User: The target is a capsid protein from Pedobacter: MARLKLGPWGGIVGALGNHVGYIRKGIAVLRMKSHPTNKKRTDKQKATTQRFQLIIKFIASMNNFTNVGFDVAARKVSPTAQNLAVSYNTKNAITGEYPNQEIDYPKVRVCEGTLPLATGIAVTAEDMGETVKLAFSWQTETDLPAASHRDQIMMLAYLPEIKESVYLDSGARRNEGQDFLMISKNYGAKRYPIVVTYAETYIAFVANDRNNISDSLYCGRIEF

The starting minibinder is: MSDEDLSPSQKLVVEMVEMRAKRAGASEEEIEELVNIAKGIKDPNKQLEYLDKVNEGVSEYFRQ

The predicted pose of the binder on its target:
């Protein structure tokens, strides 16, 4: 029997048949190389550096997602999608005062654009044992253009306790009204696992042709 | 392996893999292969690693 030529899926099946060692997010490459200076920095300079460092690490956990999320915004400007994501969130998504600055998750933006958002958004957690099913649902809008029914959900769950993200940028169609992510309650080495107990969640939509995207919407902290 | 022997998390991964591969134009043969792999993964962290690879394939399909 001739071997079937599998499209984009053939590489996935072959790679998984040999080993299942691909790490979830890859090594974060968005890390500013620090060059110590001989000058003492003011608290204002240290505060600015702290905000930048917090957001760089945050965006690095989701770089492929925000590259899609800011792609349209980046098309006619010099900054890259990654730089736009970092710039916006450094300016707008930090709370507290130095040295106790933190990410303000309700003010985070992981996608930017003009495509319609959804209403009636709910995120729930279903305990599956060692994993959690995060179920996203939204109300389908009858007054949107017909082409908008083919927009795809983008879903992201950020896990602050391990500073990692789980996401999908090409999910269910807008008119399907639901989709889900799966996350682990335990990460790291088996002897000393890091327990994950909540996620910060976000939704957005991307047009089928990838030429339009919505702003992201913060869906809340989901505890489990 | 039969569906009755699968853990709740394995059943979820199988469902997600089938749904996402079908949405991204995988053939019935490709879906069967992906599902059979999912059924063989018992470690929850390896289930998530596998699902991440499926999700990357989905993203690649829609990106062209």
């Amino acid at each position: 029997m001739a071997r079937l030529k599998l499209g984009p899926w053939g590489g996935i099946v072959g790679a998984l048949g040999n080993h299942v060692g691909y790490i979830r997010k890859g090594i974060a490459v968005l890390r500013m190389k620090s060059h110590p200076t001989n000058k003492k920095r003011t608290d204002k300079q240290k505060a600015t550096t702290q905000r930048f460092q917090l957001i760089i690490k945050f965006i690095a956990s989701m770089n492929n997602f925000t590259n899609v999320g800011f792609d349209v915004a980046a098309r006619k400007v010099s900054p890259t999608a990654q730089n736009l994501a970092v710039s916006y969130n450094t300016k707008n998504a930090i709370t507290g005062e130095y040295p106790n600055q933190e990410i303000d998750y309700p003010k985070v933006r992981v996608c930017e654009g003009t495509l319609p958002l959804a209403t009636g958004i709910a995120v729930t957690a279903e305990d599956m044992g060692e994993t959690v099913k995060l179920a996203f649902s939204w109300q389908t809008e009858t007054d949107l253009p017909a082409a908008s029914h083919r927009d795809q959900i983008m879903m992201l769950a950020y896990l602050p306790e391990i500073k990692e993200s789980v996401y999908l940028d090409s999910g269910a169609r807008r008119n399907e009204g639901q989709d889900f992510l799966m996350i682990s309650k335990n990460y790291g080495a088996k002897r000393y696992p890091i327990v994950v107990t909540y996620a910060e969640t976000y939704i957005a939509f991307v047009a089928n042709d990838r030429n339009n995207i919505s702003d992201s919407l913060y869906c809340g902290r989901i505890e489990f | 392996m039969s569906d009755e022997d699968l853990s709740p998390s394995q059943k979820l991964v199988v469902e997600m893999v089938e749904m996402r591969a079908k949405r991204a134009g995988a053939s019935e043969e490709e879906i069967e292969e992906l599902v059979n792999i999912a059924k063989g993964i018992k470690d929850p962290n390896k289930q998530l690693e596998y699902l991440d690879k499926v999700n990357e394939g989905v993203s690649e399909y829609f990106r062209q």

Reply: All structures and binding outcomes discussed here are computational predictions, and none has been measured.

User: What does L to R at position 12, in the binder's first helix, do?

Reply: It is expected to hurt badly, so the starting design remains the parent sequence. L12 rests against the target's M128, K133 and M182, whereas the variant has no reliable predicted placement. Arginine probably brings an unwelcome positive charge between methionines and beside a lysine.

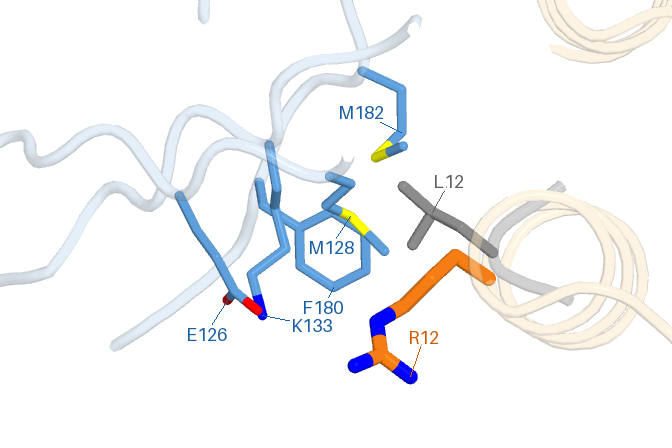
L to R at position 12 near target M128, K133 and M182, with the old side chain gray, the new orange and the target's residues blue. Each close-up shows one of several predicted models, with close polar atoms joined by dashes; some don't hold up in repeat predictions, and the text doesn't count them.

User: And M to K at position 19, in the same helix?

Reply: This is expected to help, and it enters the parent sequence. M19 only grazes target D179 and F180, and K19 makes no lasting contact. Lysine may suit an exposed spot near an acid, though no salt bridge appears.

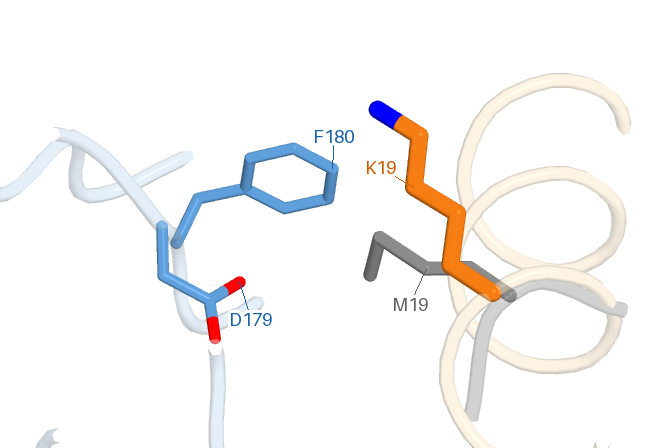
M to K at position 19, with target D179 and F180.

User: What about Y to L at position 61, in the third helix?

Reply: It is expected to hurt, so Y61 stays. Tyrosine brushes target P8, while leucine settles against P8 and W9, and the second helix also gains contacts with the target's N-terminal stretch. These additions don't explain the loss.

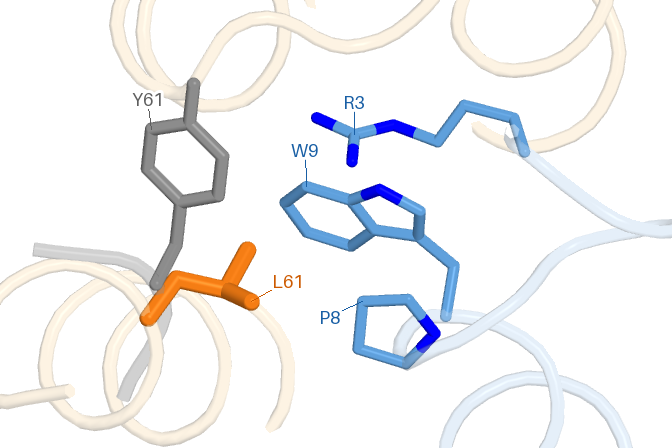
Y to L at position 61, with target P8 and W9.

User: The next step combines A to M at position 26, D to L at position 43 and S to E at position 59.

Reply: Together they are expected to hurt severely, and none is kept. In the parent sequence, loop residue A26 touches target W9, D43 has no steady partner, and S59 hydrogen-bonds to target D169. The variant cannot be placed with confidence. Glutamate could repel D169, but no substitution can be singled out.

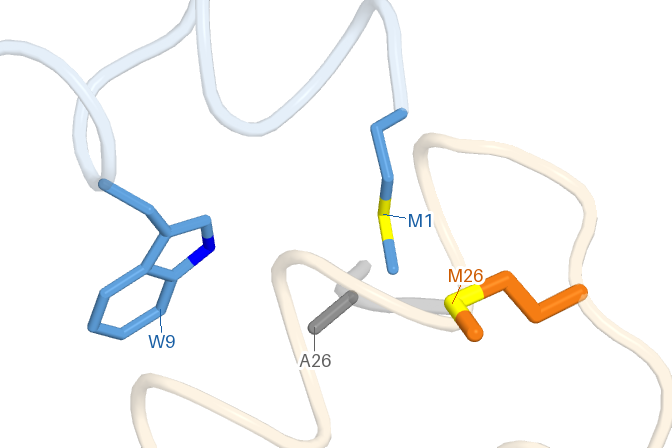
A to M at position 26 near target M1 and W9, with the variant overlaid on the earlier pose.

User: How does F to H at position 62 fare?

Reply: It is expected to hurt greatly and is dropped. Near the third helix's end, F62 lies against target Q152, S170 and R210. Histidine keeps those neighbors and adds a hydrogen bond to Q152, which suggests that the larger, nonpolar ring matters more than that bond.

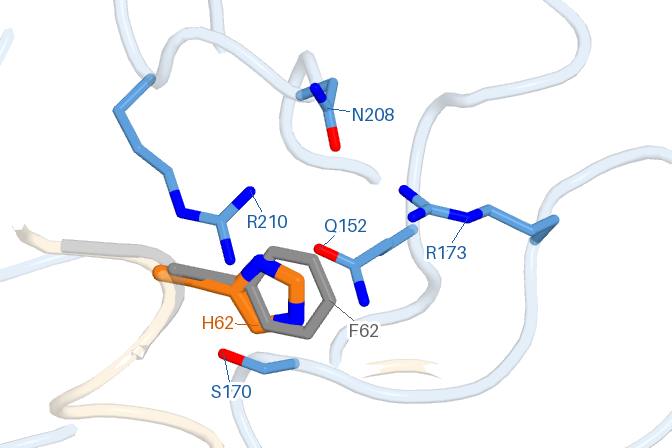
F to H at position 62, with target Q152, S170 and R210.

User: Now take E to M at position 30, E to Y at position 33 and L to F at position 48.

Reply: This set is expected to hurt badly, leaving the parent sequence unchanged. E30 and E33, in the second helix, lie by target M1, and L48, in the third, sits on target M182, I183 and S184. No dependable pose emerges afterward. A rigid ring might crowd that strand, though the other substitutions could be responsible.

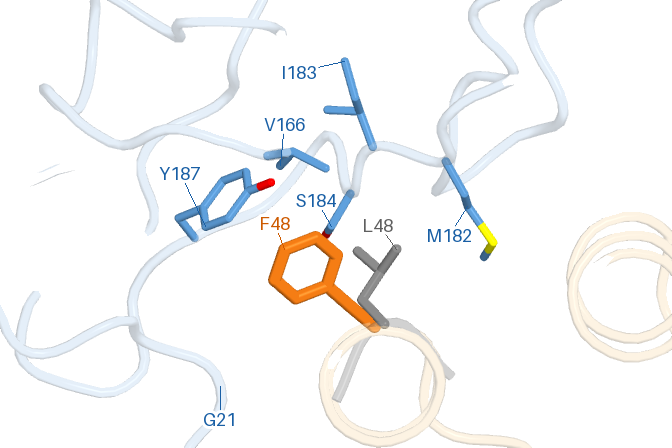
L to F at position 48, with target M182, I183 and S184.

User: What about E to V at position 30 alone?

Reply: It is expected to make little difference, so E30 stays. Glutamate only skims target M1 and valine has no consistent partner, so little seems to depend on this contact.

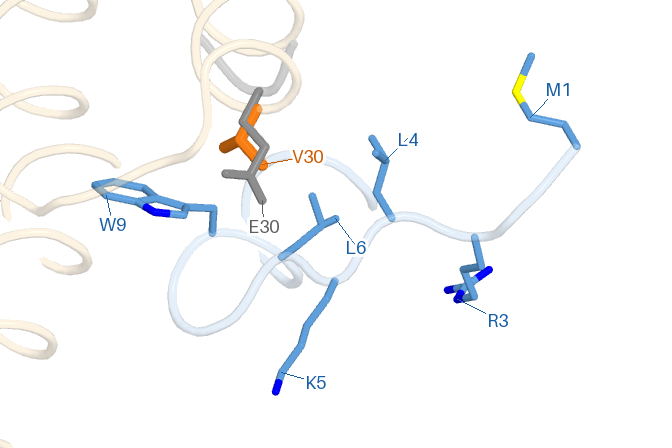
E to V at position 30, with target M1, L6 and W9.

User: And E to Y at position 15, in the first helix?

Reply: Tyrosine is expected to hurt considerably and is discarded. E15 leans on target F180, but the variant finds no convincing pose. The ring may be too bulky there, or the negative charge may be missed.

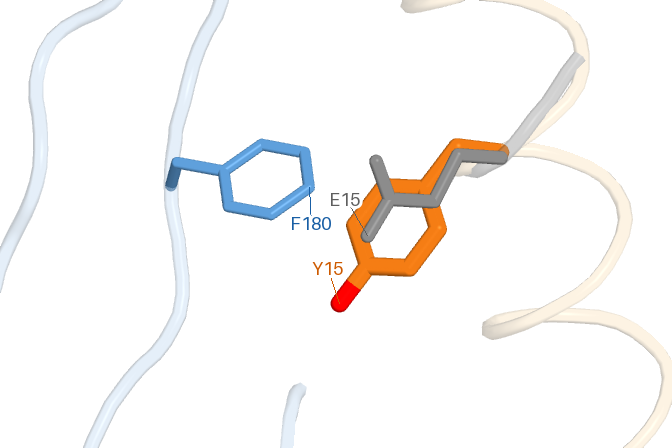
E to Y at position 15 near target F180, with the variant overlaid on the earlier pose.

User: Suppose we combine L to A at position 12, E to I at position 56 and S to K at position 59.

Reply: That is expected to hurt severely, and none carries forward. L12 nestles among target M128, K133, F180 and M182, E56 has no steady contact, and S59 bonds to target D169. The variant's placement is uncertain. Alanine could leave the nonpolar patch unfilled, although its effect is not isolated.

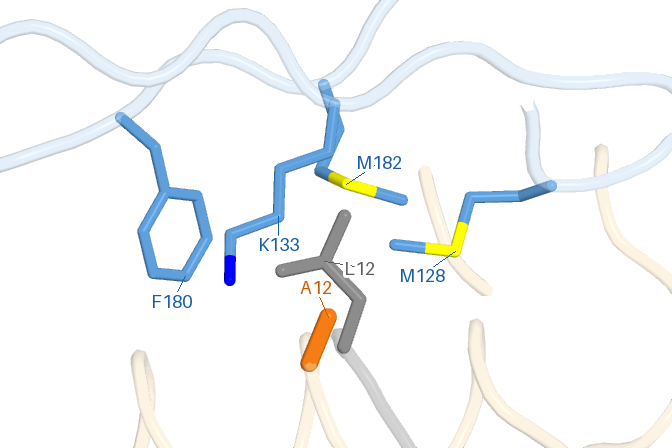
L to A at position 12, with target M128, K133, F180 and M182.

User: What does F to M at position 62 do?

Reply: It is expected to hurt greatly, so F62 remains. Methionine only brushes target Q152, S170, N208 and R210, and new contacts at the target's N-terminal stretch don't compensate. Taken with histidine, this suggests the site prefers a broad ring that is also nonpolar.

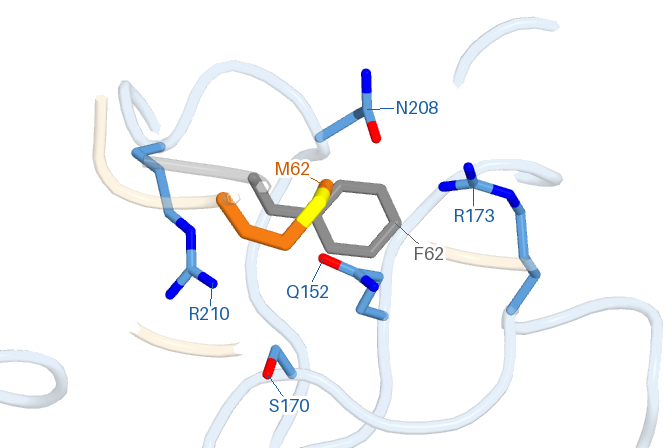
F to M at position 62, with target Q152, S170, N208 and R210.

User: Next come V to L at position 13, E to Q at position 30 and G to A at position 57.

Reply: The combination is expected to help, and all three join the parent sequence. L13 touches target M182 more lightly than valine does, Q30 grazes target L6, W9 and V13 instead of M1, and A57 rests on target W9, which glycine only skims. Binder Q47 also reaches M182. Alanine may steady the third helix, but the credit cannot be divided.

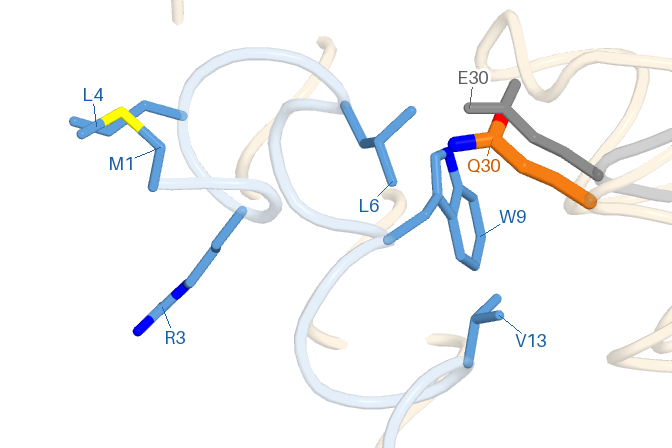
E to Q at position 30, with target M1, L6, W9 and V13.

User: How about K to E at position 53, in the third helix?

Reply: The charge reversal is expected to hurt and is not kept. K53 brushes target I12, while glutamate contacts I12 and hydrogen-bonds to target H19. However, binder Q47 loses touch with M182, which may outweigh those gains.

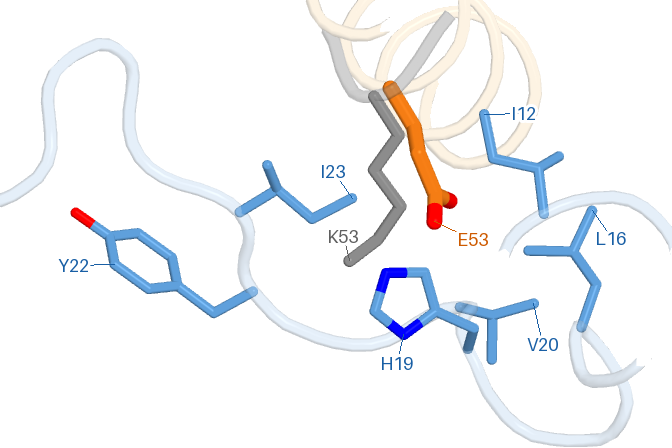
K to E at position 53, with target I12 and H19.

User: Consider L to M at position 12, N to E at position 55 and E to R at position 56.

Reply: These are expected to hurt, so the parent sequence stands. M12 keeps leucine's partners, E55 keeps asparagine's contact with target L168, and position 56 stays unengaged. Binder L48 gains target T131, but binder M16 loses L181 and Q47 loses M182. The packing may shift unfavorably, with no single cause identifiable.

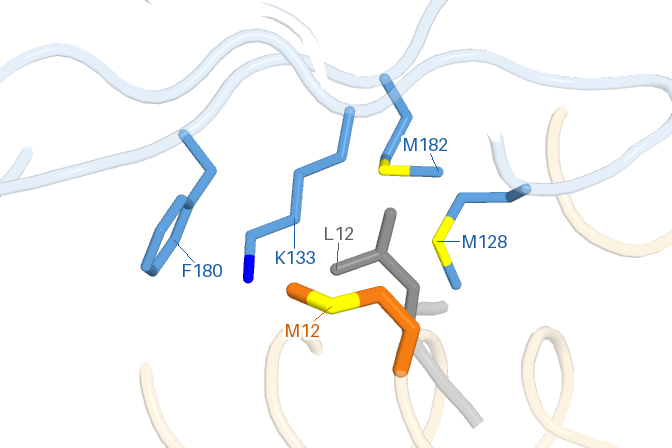
L to M at position 12, with target M128, K133 and M182.

User: And L to M at position 48?

Reply: Methionine is expected to help and is carried forward. It retains target M182, I183 and S184 and reaches V166, probably because its flexible chain can stretch across neighboring strands. Binder S9 gains a hydrogen bond to the target's T131 backbone, binder L13 settles on M182, and R23 replaces R20 as the binder's salt-bridge partner for target D179.

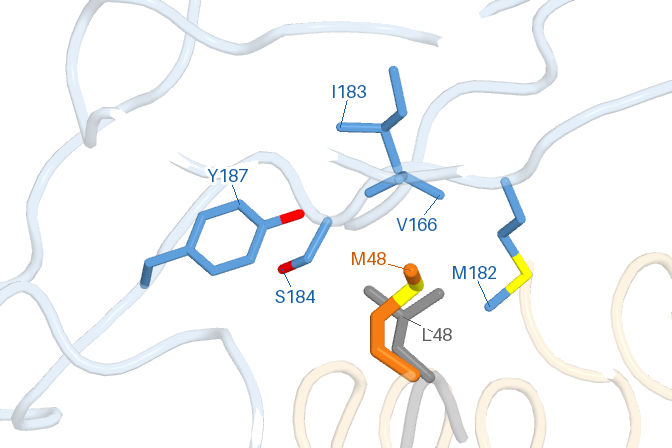
L to M at position 48, with target V166, M182, I183 and S184.

User: What about P to F at position 8, A to I at position 21 and K to M at position 53?

Reply: They are expected to hurt badly, and all are dropped. Binder P8, A21 and K53 contact target M128, W9 and I12 respectively, but the variant has no trustworthy pose. Added bulk in the first helix could disturb the fit, though the substitutions can't be separated.

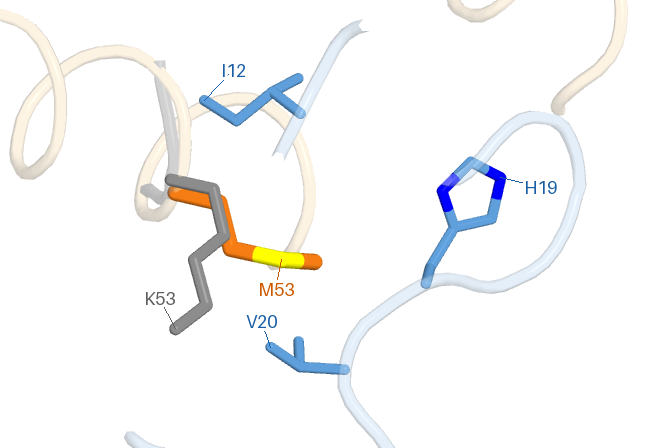
K to M at position 53 near target I12 and H19, with the variant overlaid on the earlier pose.

User: What happens with M to A at position 16?

Reply: It is expected to help, and A16 enters the parent sequence. M16 spans target F180, L181 and M182, while alanine touches only F180. Binder E15 gains a salt bridge to target K133, although some third-helix contacts vanish, including N45's hydrogen bond to target S184. The smaller side chain may let the first helix seat better.

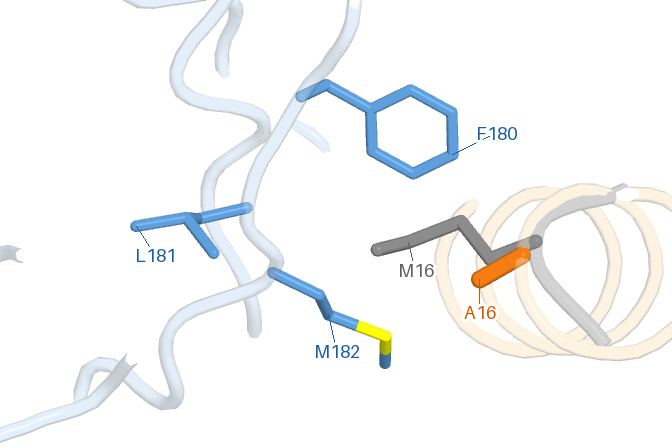
M to A at position 16, with target F180, L181 and M182.

User: And S to H at position 59?

Reply: It is expected to leave binding about the same, so S59 stays. Histidine preserves the hydrogen bond to target D169 and adds contact with target N64. Either polar side chain seems adequate.

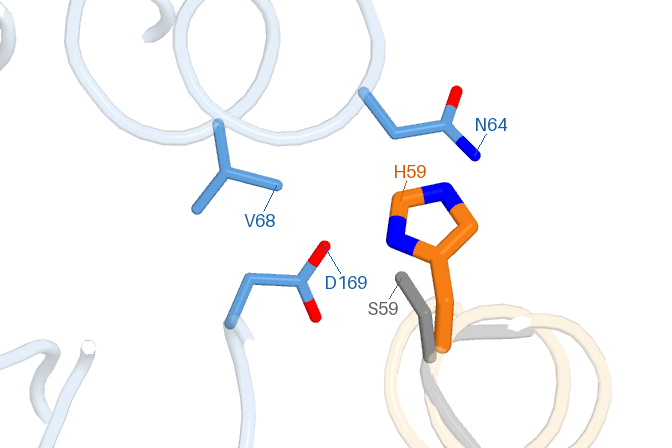
S to H at position 59 near target N64 and D169, with the old binder overlaid on the new pose.

User: Which design is best overall, and what does this target want?

Reply: The best carries L13, A16, K19, Q30, M48 and A57, and is predicted to bind far better than the start, with a confidently modelled interface.

Its sequence is: MSDEDLSPSQKLLVEAVEKRAKRAGASEEQIEELVNIAKGIKDPNKQMEYLDKVNEAVSEYFRQ

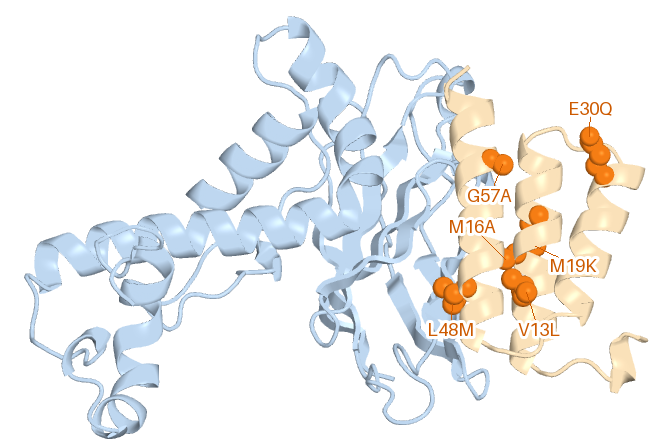
The final complex, with the target pale blue, the binder pale orange and side chains that differ from the start as orange spheres.

The predictions favor nonpolar cover for the target's strand around F180 and M182: leucine at binder position 12, small alanine at 16 and flexible methionine at 48, supported by L13 and L51. Phenylalanine at 62 is preferred against target Q152, S170 and R210. Polar partners surround these contacts, with binder E15 meeting target K133, R23 meeting D179, and serine or histidine at 59 meeting D169. Lysine suits position 19.

The predictions disfavor arginine at 12, tyrosine at 15, glutamate at 53, leucine at 61, and histidine or methionine at 62. Extra contacts with the target's N-terminal stretch are no dependable route to better predicted binding.